# Mutating a minibinder against a Rimavirus minor tail protein

The target was the minor tail protein of an unclassified Rimavirus, possibly just one domain of it.

Target sequence: MAYNETPSDWKVTMKKADKIALGYILSTAALSGIFIIKGYVQHRAAQKELQTEIDAKRHATATVLKMFLEDKIRTQEEFEREYQFAYMTYRYNR

Starting minibinder: NNSSSSSSKERRRLIKAMIDVVVDLLKEQGLNTPLVQAFIELAEKARYLEEHEDEDDDDDKREEILEEIITALKAILVLLEAEEDDDD

Co-folded model of the target and the binder:
């Protein structure tokens, strides 16, 4: 009884493992959301330096999200590499 | 013998990393938009189904949640690209 691996294309049939992994990932995101509201008030105190950071993260996030939706990124290592490249290019080459 | 990491395992890690990054970004911007709220509620629904999925599974529900996650990520991408347009 081995793992039944889902195909590489996540648009295909979801297996139990993919569903469980997706639920686990979304659960982590959900727990973080509760703390967002409380941190919002304190976030404003350091806004200026964080705006540059936020802009770089927004660019990197958009870049890798687009690549993911185009099926150009398939592993966490690729995601982290592309994210860091986009972040560093934006932050320090602009 | 290839270093063929399980593509299913890698895809799960990728999706987790993506969601974490999106949530972190939305927190730092202080956004409390309907999109952010819907994304968080979607994540909670998915977690609940995973914890109680063991019996009379509804495959349609699981696929709906997956499709909703993809739709939310597409909407977030549009939002993020609109923010970049402000830079002229």
């Amino acid at each position: 009884m081995a793992y039944n691996e889902t195909p590489s294309d996540w648009k295909v049939t979801m297996k139990k493992a993919d569903k469980i992994a997706l639920g686990y990932i979304l659960s982590t995101a959900a727990l973080s959301g509760i703390f967002i509201i409380k941190g919002y008030v304190q976030h404003r105190a350091a806004q200026k330096e964080l705006q540059t950071e936020i802009d770089a993260k927004r660019h990197a996030t958009a870049t890798v999200l687009k690549m993911f939706l185009e099926d150009k990124i398939r592993t966490q290592e690729e995601f982290e590499r592309e994210y860091q490249f986009a972040y560093m290019t934006y932050r320090y080459n602009r | 013998n290839n270093s063929s990491s399980s593509s299913s395992k890698e895809r799960r890690r990728l999706i987790k990393a993506m969601i974490d990054v999106v949530v972190d970004l939305l927190k730092e911007q202080g956004l409390n938009t309907p999109l952010v709220q819907a994304f968080i509620e979607l994540a909670e629904k998915a977690r609940y189904l995973e914890e109680h999925e063991d019996e009379d599974d509804d495959d349609d529900k699981r696929e709906e949640i997956l499709e909703e996650i993809i739709t939310a990520l597409k909407a977030i991408l549009v939002l993020l690209e609109a923010e970049e347009d402000d830079d002229d």

All structures and binding changes here were predicted by computer, not measured.

## Helix 1 and the target's loop

The first candidate paired E10L with E50Y, and it ranked far lower than the starting design, the initial incumbent. Binder E10, on helix 1, had rested against target T75 and hydrogen-bonded to the backbone of target Q76, a bond leucine's side chain cannot make. Binder E50, on helix 2, had no stable contact. The mutant could not be placed reliably, so the cause stayed unclear.

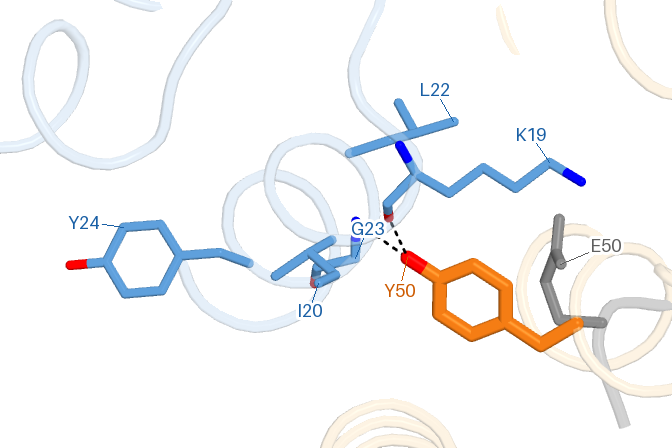
E50Y with target K19, I20, L22, G23 and Y24, showing the old side chain in gray, the new one in orange and target residues in blue. Dashes in these pictures mark polar contacts in a single prediction; only those that persist from model to model count as bonds in the text.

L14F with K27P brought a large predicted loss. Binder L14 had nestled among target F68, F79 and the loop of I73, R74 and T75, where a phenyl ring might be too bulky. Binder K27 had no lasting contact, but proline tends to break helices. Either could explain why no convincing complex emerged.

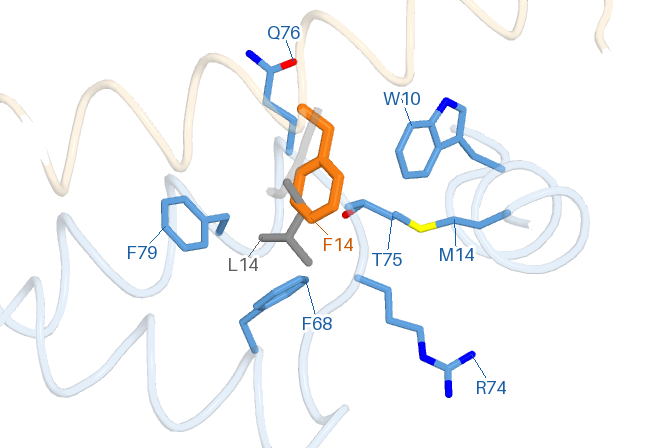
L14F with target F68, R74, T75, Q76 and F79.

With V21L and E81Q, computed binding held about level, and the incumbent stayed. Leucine at binder position 21 met the same target residues as valine: T61, F79 and Y83. Position 81, on helix 3, only grazed target K66 in either form. The binder shifted and its M18 reached target V64, apparently accommodating the extra carbon without benefit.

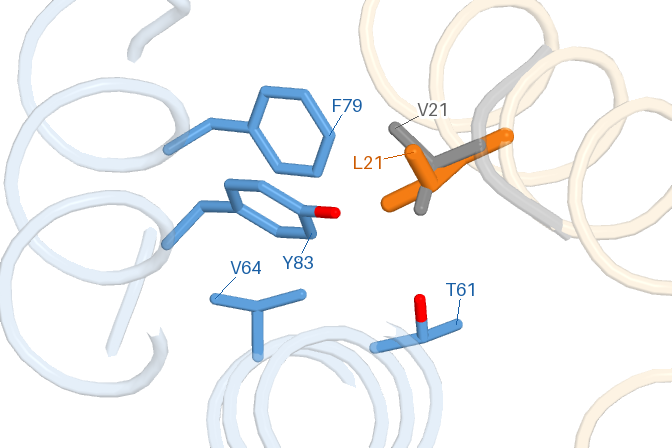
V21L with target T61, V64, F79 and Y83.

E10K and E84F together came out far behind in the prediction. One reversed the binder's charge beside target T75 and Q76. The other put a ring on helix 3 where glutamate had hydrogen-bonded to target H59. Both sites may prefer their original polar chemistry, but without a dependable pose the two effects could not be separated.

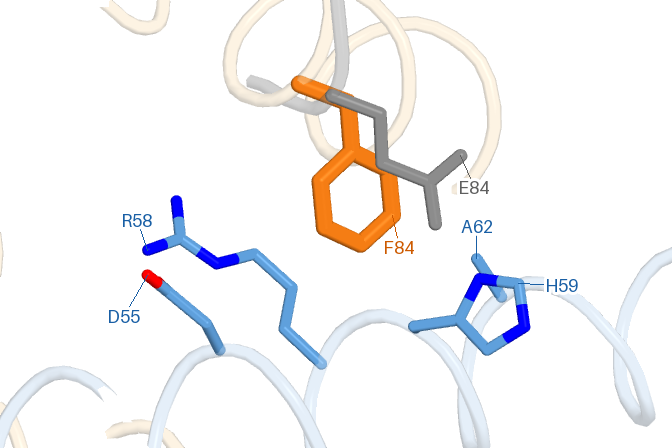
E84F with target D55, R58, H59 and A62.

## Along the target's helix, from L50 to F68

The combination of E28L and L73M ranked higher and became the incumbent. Binder E28 had touched target I54 and formed a salt bridge with K57, whereas leucine lay against target L50 and I54, a natural hydrophobic match. Methionine at binder position 73 kept the contact with target L65.

As the pose shifted, binder D24 took over the bridge to K57, while binder L14 and V22 picked up target Q76 and L65, respectively. Adding nonpolar contact while retaining a charge pair plausibly helped, though neither mutation was tested alone.

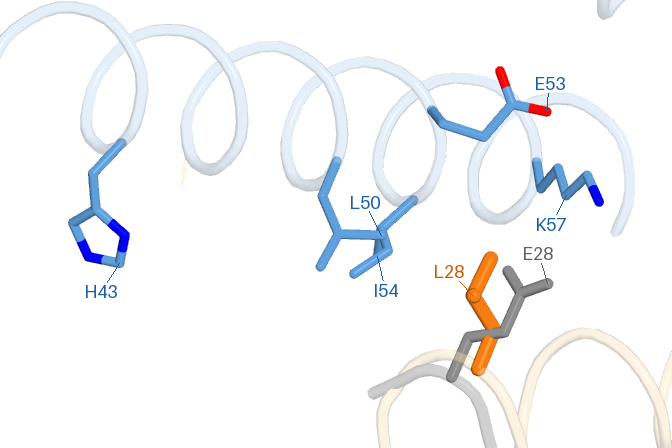
E28L with target L50, E53, I54 and K57.

Computed binding fell steeply with V22T and L25V, and no trustworthy pose remained. Binder V22 had touched target L65, and binder L25 had lain across target K57, R58 and T61. The long stems of lysine and arginine offer greasy surface that leucine can cover and the shorter valine may miss. Threonine, meanwhile, brought a hydroxyl to a nonpolar contact.

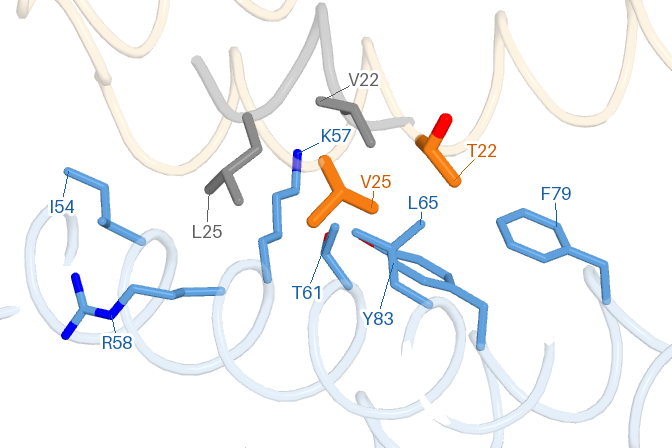
L25V and V22T laid onto the incumbent's pose, with target K57, R58, T61 and L65.

M18L plus D24E ranked about the same and was not kept. Leucine preserved binder M18's contacts with target F68 and F79 and added V64, while the longer acid at 24 still paired with target K57. Binder L14, V21 and V22 lost touch with target Q76, T61 and L65, respectively. Both swaps conserved the chemistry, which may explain the even result.

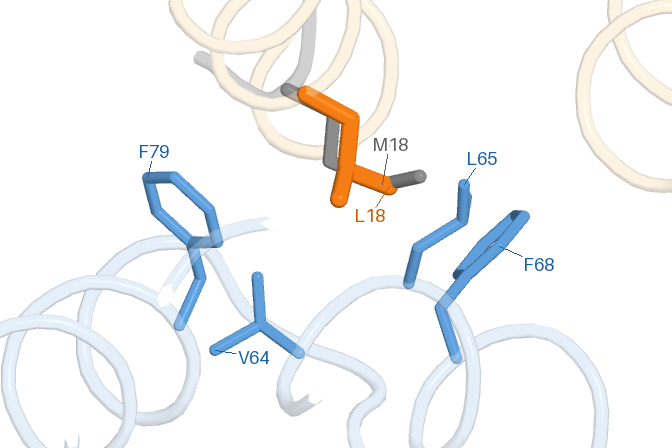
M18L with target V64, L65, F68 and F79.

Next came A17F with L25F, a large predicted loss. Binder A17 had sat against target Q76 and F79, and L25 against target K57, R58 and T61. Large rings on that face of helix 1 could have held it away from the target, although the modelled placement was too uncertain to show this.

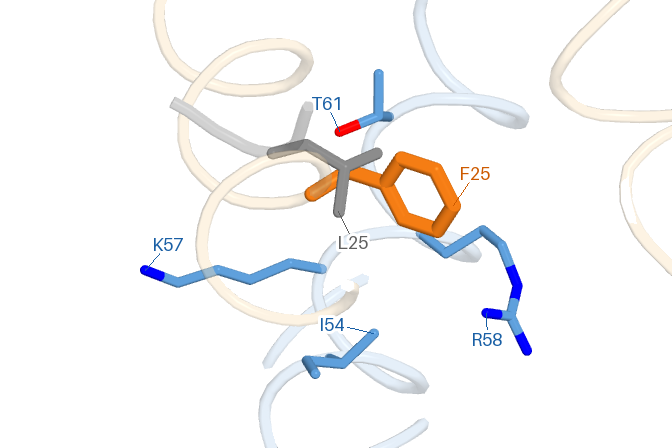
L25F laid onto the incumbent's pose, with target I54, K57, R58 and T61.

The candidate carrying L14I and E81M ranked far below the incumbent. Isoleucine kept most of binder L14's neighbors, losing only target Q76, and methionine gave up E81's slight contact with target K66. The binder adopted a different pose, however. Isoleucine branches closer to the backbone and may have fitted the loop differently, but the contacts alone hardly explain so large a drop.

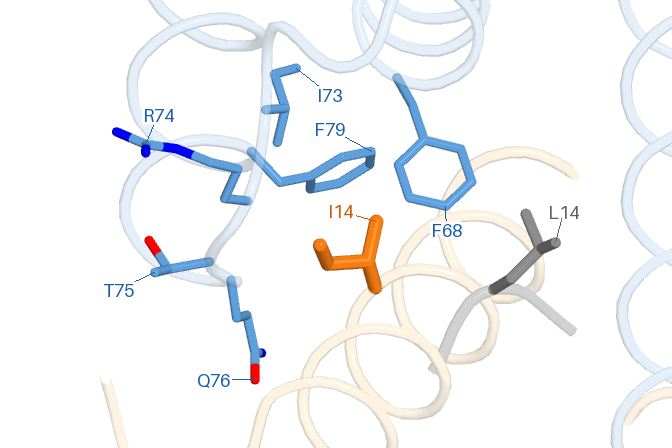
L14I with target F68, I73, R74, T75, Q76 and F79, the old binder laid onto the new pose.

## Target R58 and the interface edges

R62L and E83Q produced a predicted gain, and both were carried forward in the new incumbent. Binder position 62, on helix 3, had no consistent target contact before or after. Binder E83 had formed a salt bridge with target R58, and glutamine stayed against that arginine without the charge pairing. These contacts do not explain the gain, which could have come partly from an effect within the binder itself.

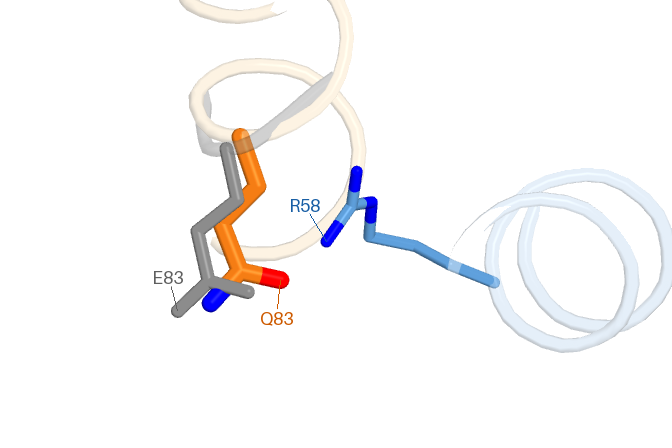
E83Q with target R58.

E10Q with K61E left computed binding essentially unchanged, so neither was retained. Glutamine still leaned on target T75 but lost the hydrogen bond to Q76's backbone, and binder position 61 stayed clear of the target. That bond therefore looked dispensable, making its loss a weak explanation for the earlier E10L and E10K results.

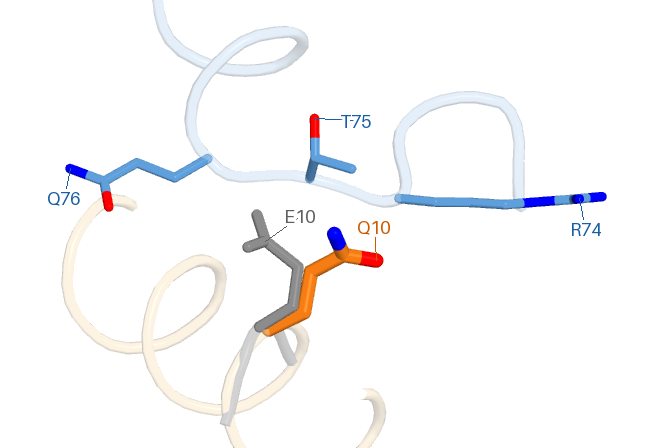
E10Q with target R74, T75 and Q76.

## The hydrophobic center

M18L returned alongside I70V and finished level in the prediction, leaving the incumbent in place. Leucine kept target F68 and F79 and added L65, and the smaller valine on helix 3 still reached F68. Binder I15 and L77 gained contacts while V21 and V22 each lost one. This patch seemed able to rearrange around modest hydrophobic swaps.

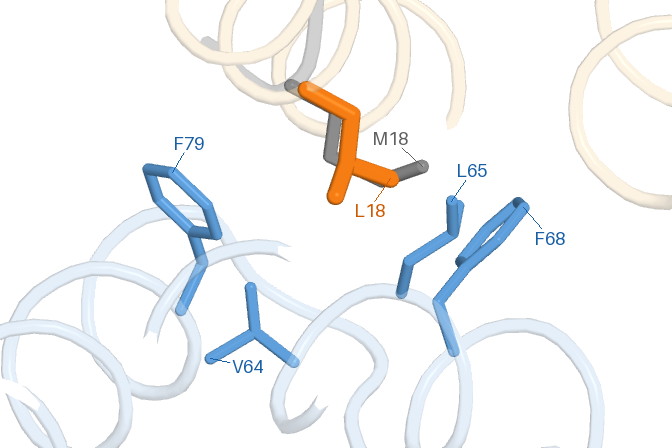
M18L with target V64, L65, F68 and F79.

For V21A and V22T, the ranking hardly moved, and the incumbent remained. Alanine at binder position 21 let go of target T61 but kept F79 and Y83, while threonine at 22 only brushed target T61 and L65. Since V22T was tolerated here, L25V became the likelier cause of their earlier joint loss, though the surrounding sequence differed.

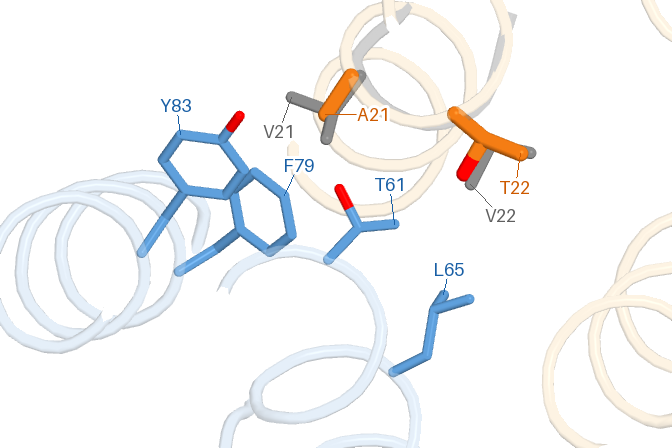
V21A and V22T with target T61, L65, F79 and Y83.

R11A and L77I sent computed binding sharply down. Binder R11 had only skimmed target F68, and alanine made no stable contact. On helix 3, L77 had touched target A62 and K66, whereas isoleucine left A62 for L65, K66 and L69. The pose shifted, parting binder A17 from target Q76 and V22 from L65. Altered branching at 77 may have unseated the helices, but R11A could also have contributed.

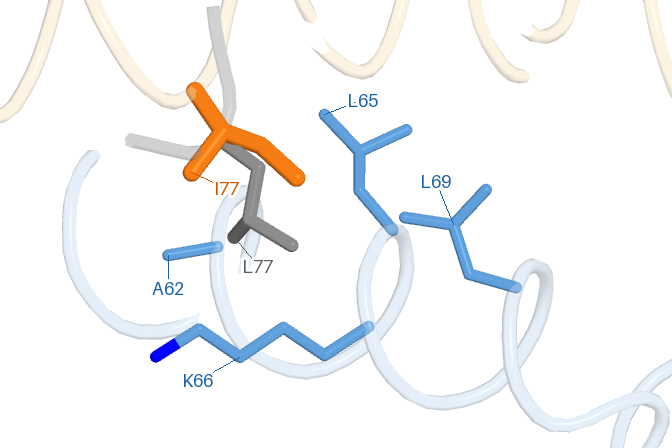
L77I with target A62, L65, K66 and L69.

## The target's loop and H59

L14N with A17Y came out behind in the prediction. Asparagine hydrogen-bonded to the backbone of target R74 and touched F79, but surrendered the rest of binder L14's packing. Tyrosine at 17 kept target F79 and traded Q76 for E80. Binder I15 and M18 gained contacts, while E10 lost its hydrogen bond and V21 and V22 lost packing. The new polar bond probably could not repay the lost hydrophobic fit.

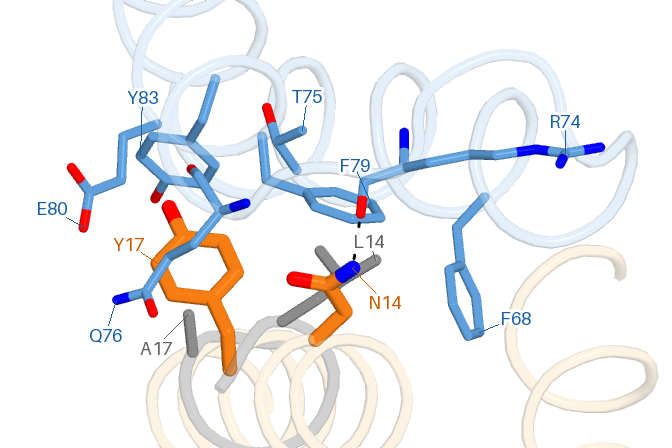
L14N and A17Y with target F68, R74, Q76, F79 and E80.

The pairing of E84Q and D87S made no real difference to the ranking and was set aside. Glutamine at binder position 84 kept the hydrogen bond to target H59 and the contact with R58. Serine, in the binder's tail, removed both a salt bridge to target R58 and a like-charge encounter with target D55, changes that may have cancelled. Binder Q83 also gained a hydrogen bond to R58.

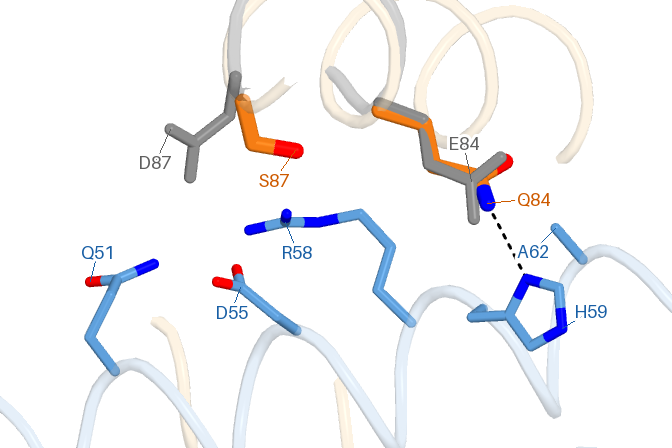
E84Q and D87S with target D55, R58 and H59.

L14Y and E84W gave a heavy predicted loss. Tyrosine at binder position 14 kept target F68, R74, T75 and Q76 but missed I73 and F79. Tryptophan at 84 lay against target H59 and A62, losing the hydrogen bond and the R58 contact. Binder M18 and L77 both reached target L65, yet that evidently did not compensate. Either ring may have been a poor fit.

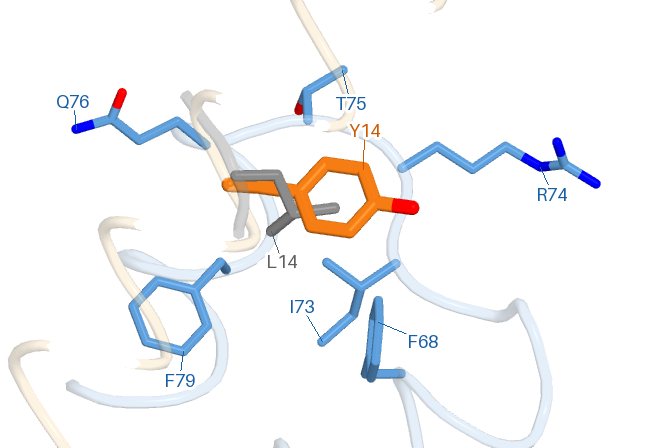
L14Y with target F68, I73, R74, T75, Q76 and F79.

## What the target wants from a binder

The best design carried E28L, R62L, L73M and E83Q. It ranked far higher than the start, with a confidently predicted interface.

Final minibinder: NNSSSSSSKERRRLIKAMIDVVVDLLKLQGLNTPLVQAFIELAEKARYLEEHEDEDDDDDKLEEILEEIITAMKAILVLLEAQEDDDD

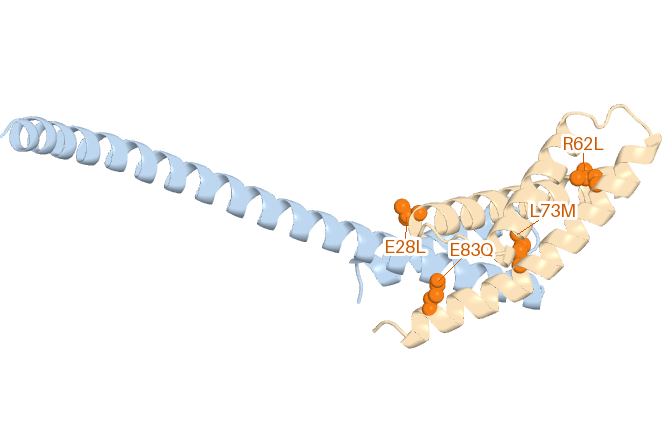
The final complex, with the target in pale blue, the binder in pale orange and side chains that differ from the start as orange spheres.

The predictions favor two helices presenting mostly aliphatic side chains. Leucine looked best at binder position 14, between the target's loop, F68 and F79; at 25, across target K57, R58 and T61; and at 77, against target A62 and K66. Every candidate replacing one of these ranked lower, though each carried a second mutation. Binder L80 also covered target R58, T61 and A62 but was never varied.

Around that core, the predictions favor a small residue at binder position 17 and accept methionine or leucine at 18, alanine, valine or leucine at 21, and isoleucine or valine at 70. Leucine at 28, beside target I54, and methionine at 73, beside target L65, were favored as a pair, as were leucine at 62 and glutamine at 83.

At the rim, the modelled interface suits an acid at binder position 24 for target K57, and glutamate or glutamine at 10 and 84, the latter hydrogen-bonding to target H59. The predictions argue against aromatic rings at 14, 17, 25 and 84, and against replacing the core leucines with side chains that branch next to the backbone, even when the swap looks conservative.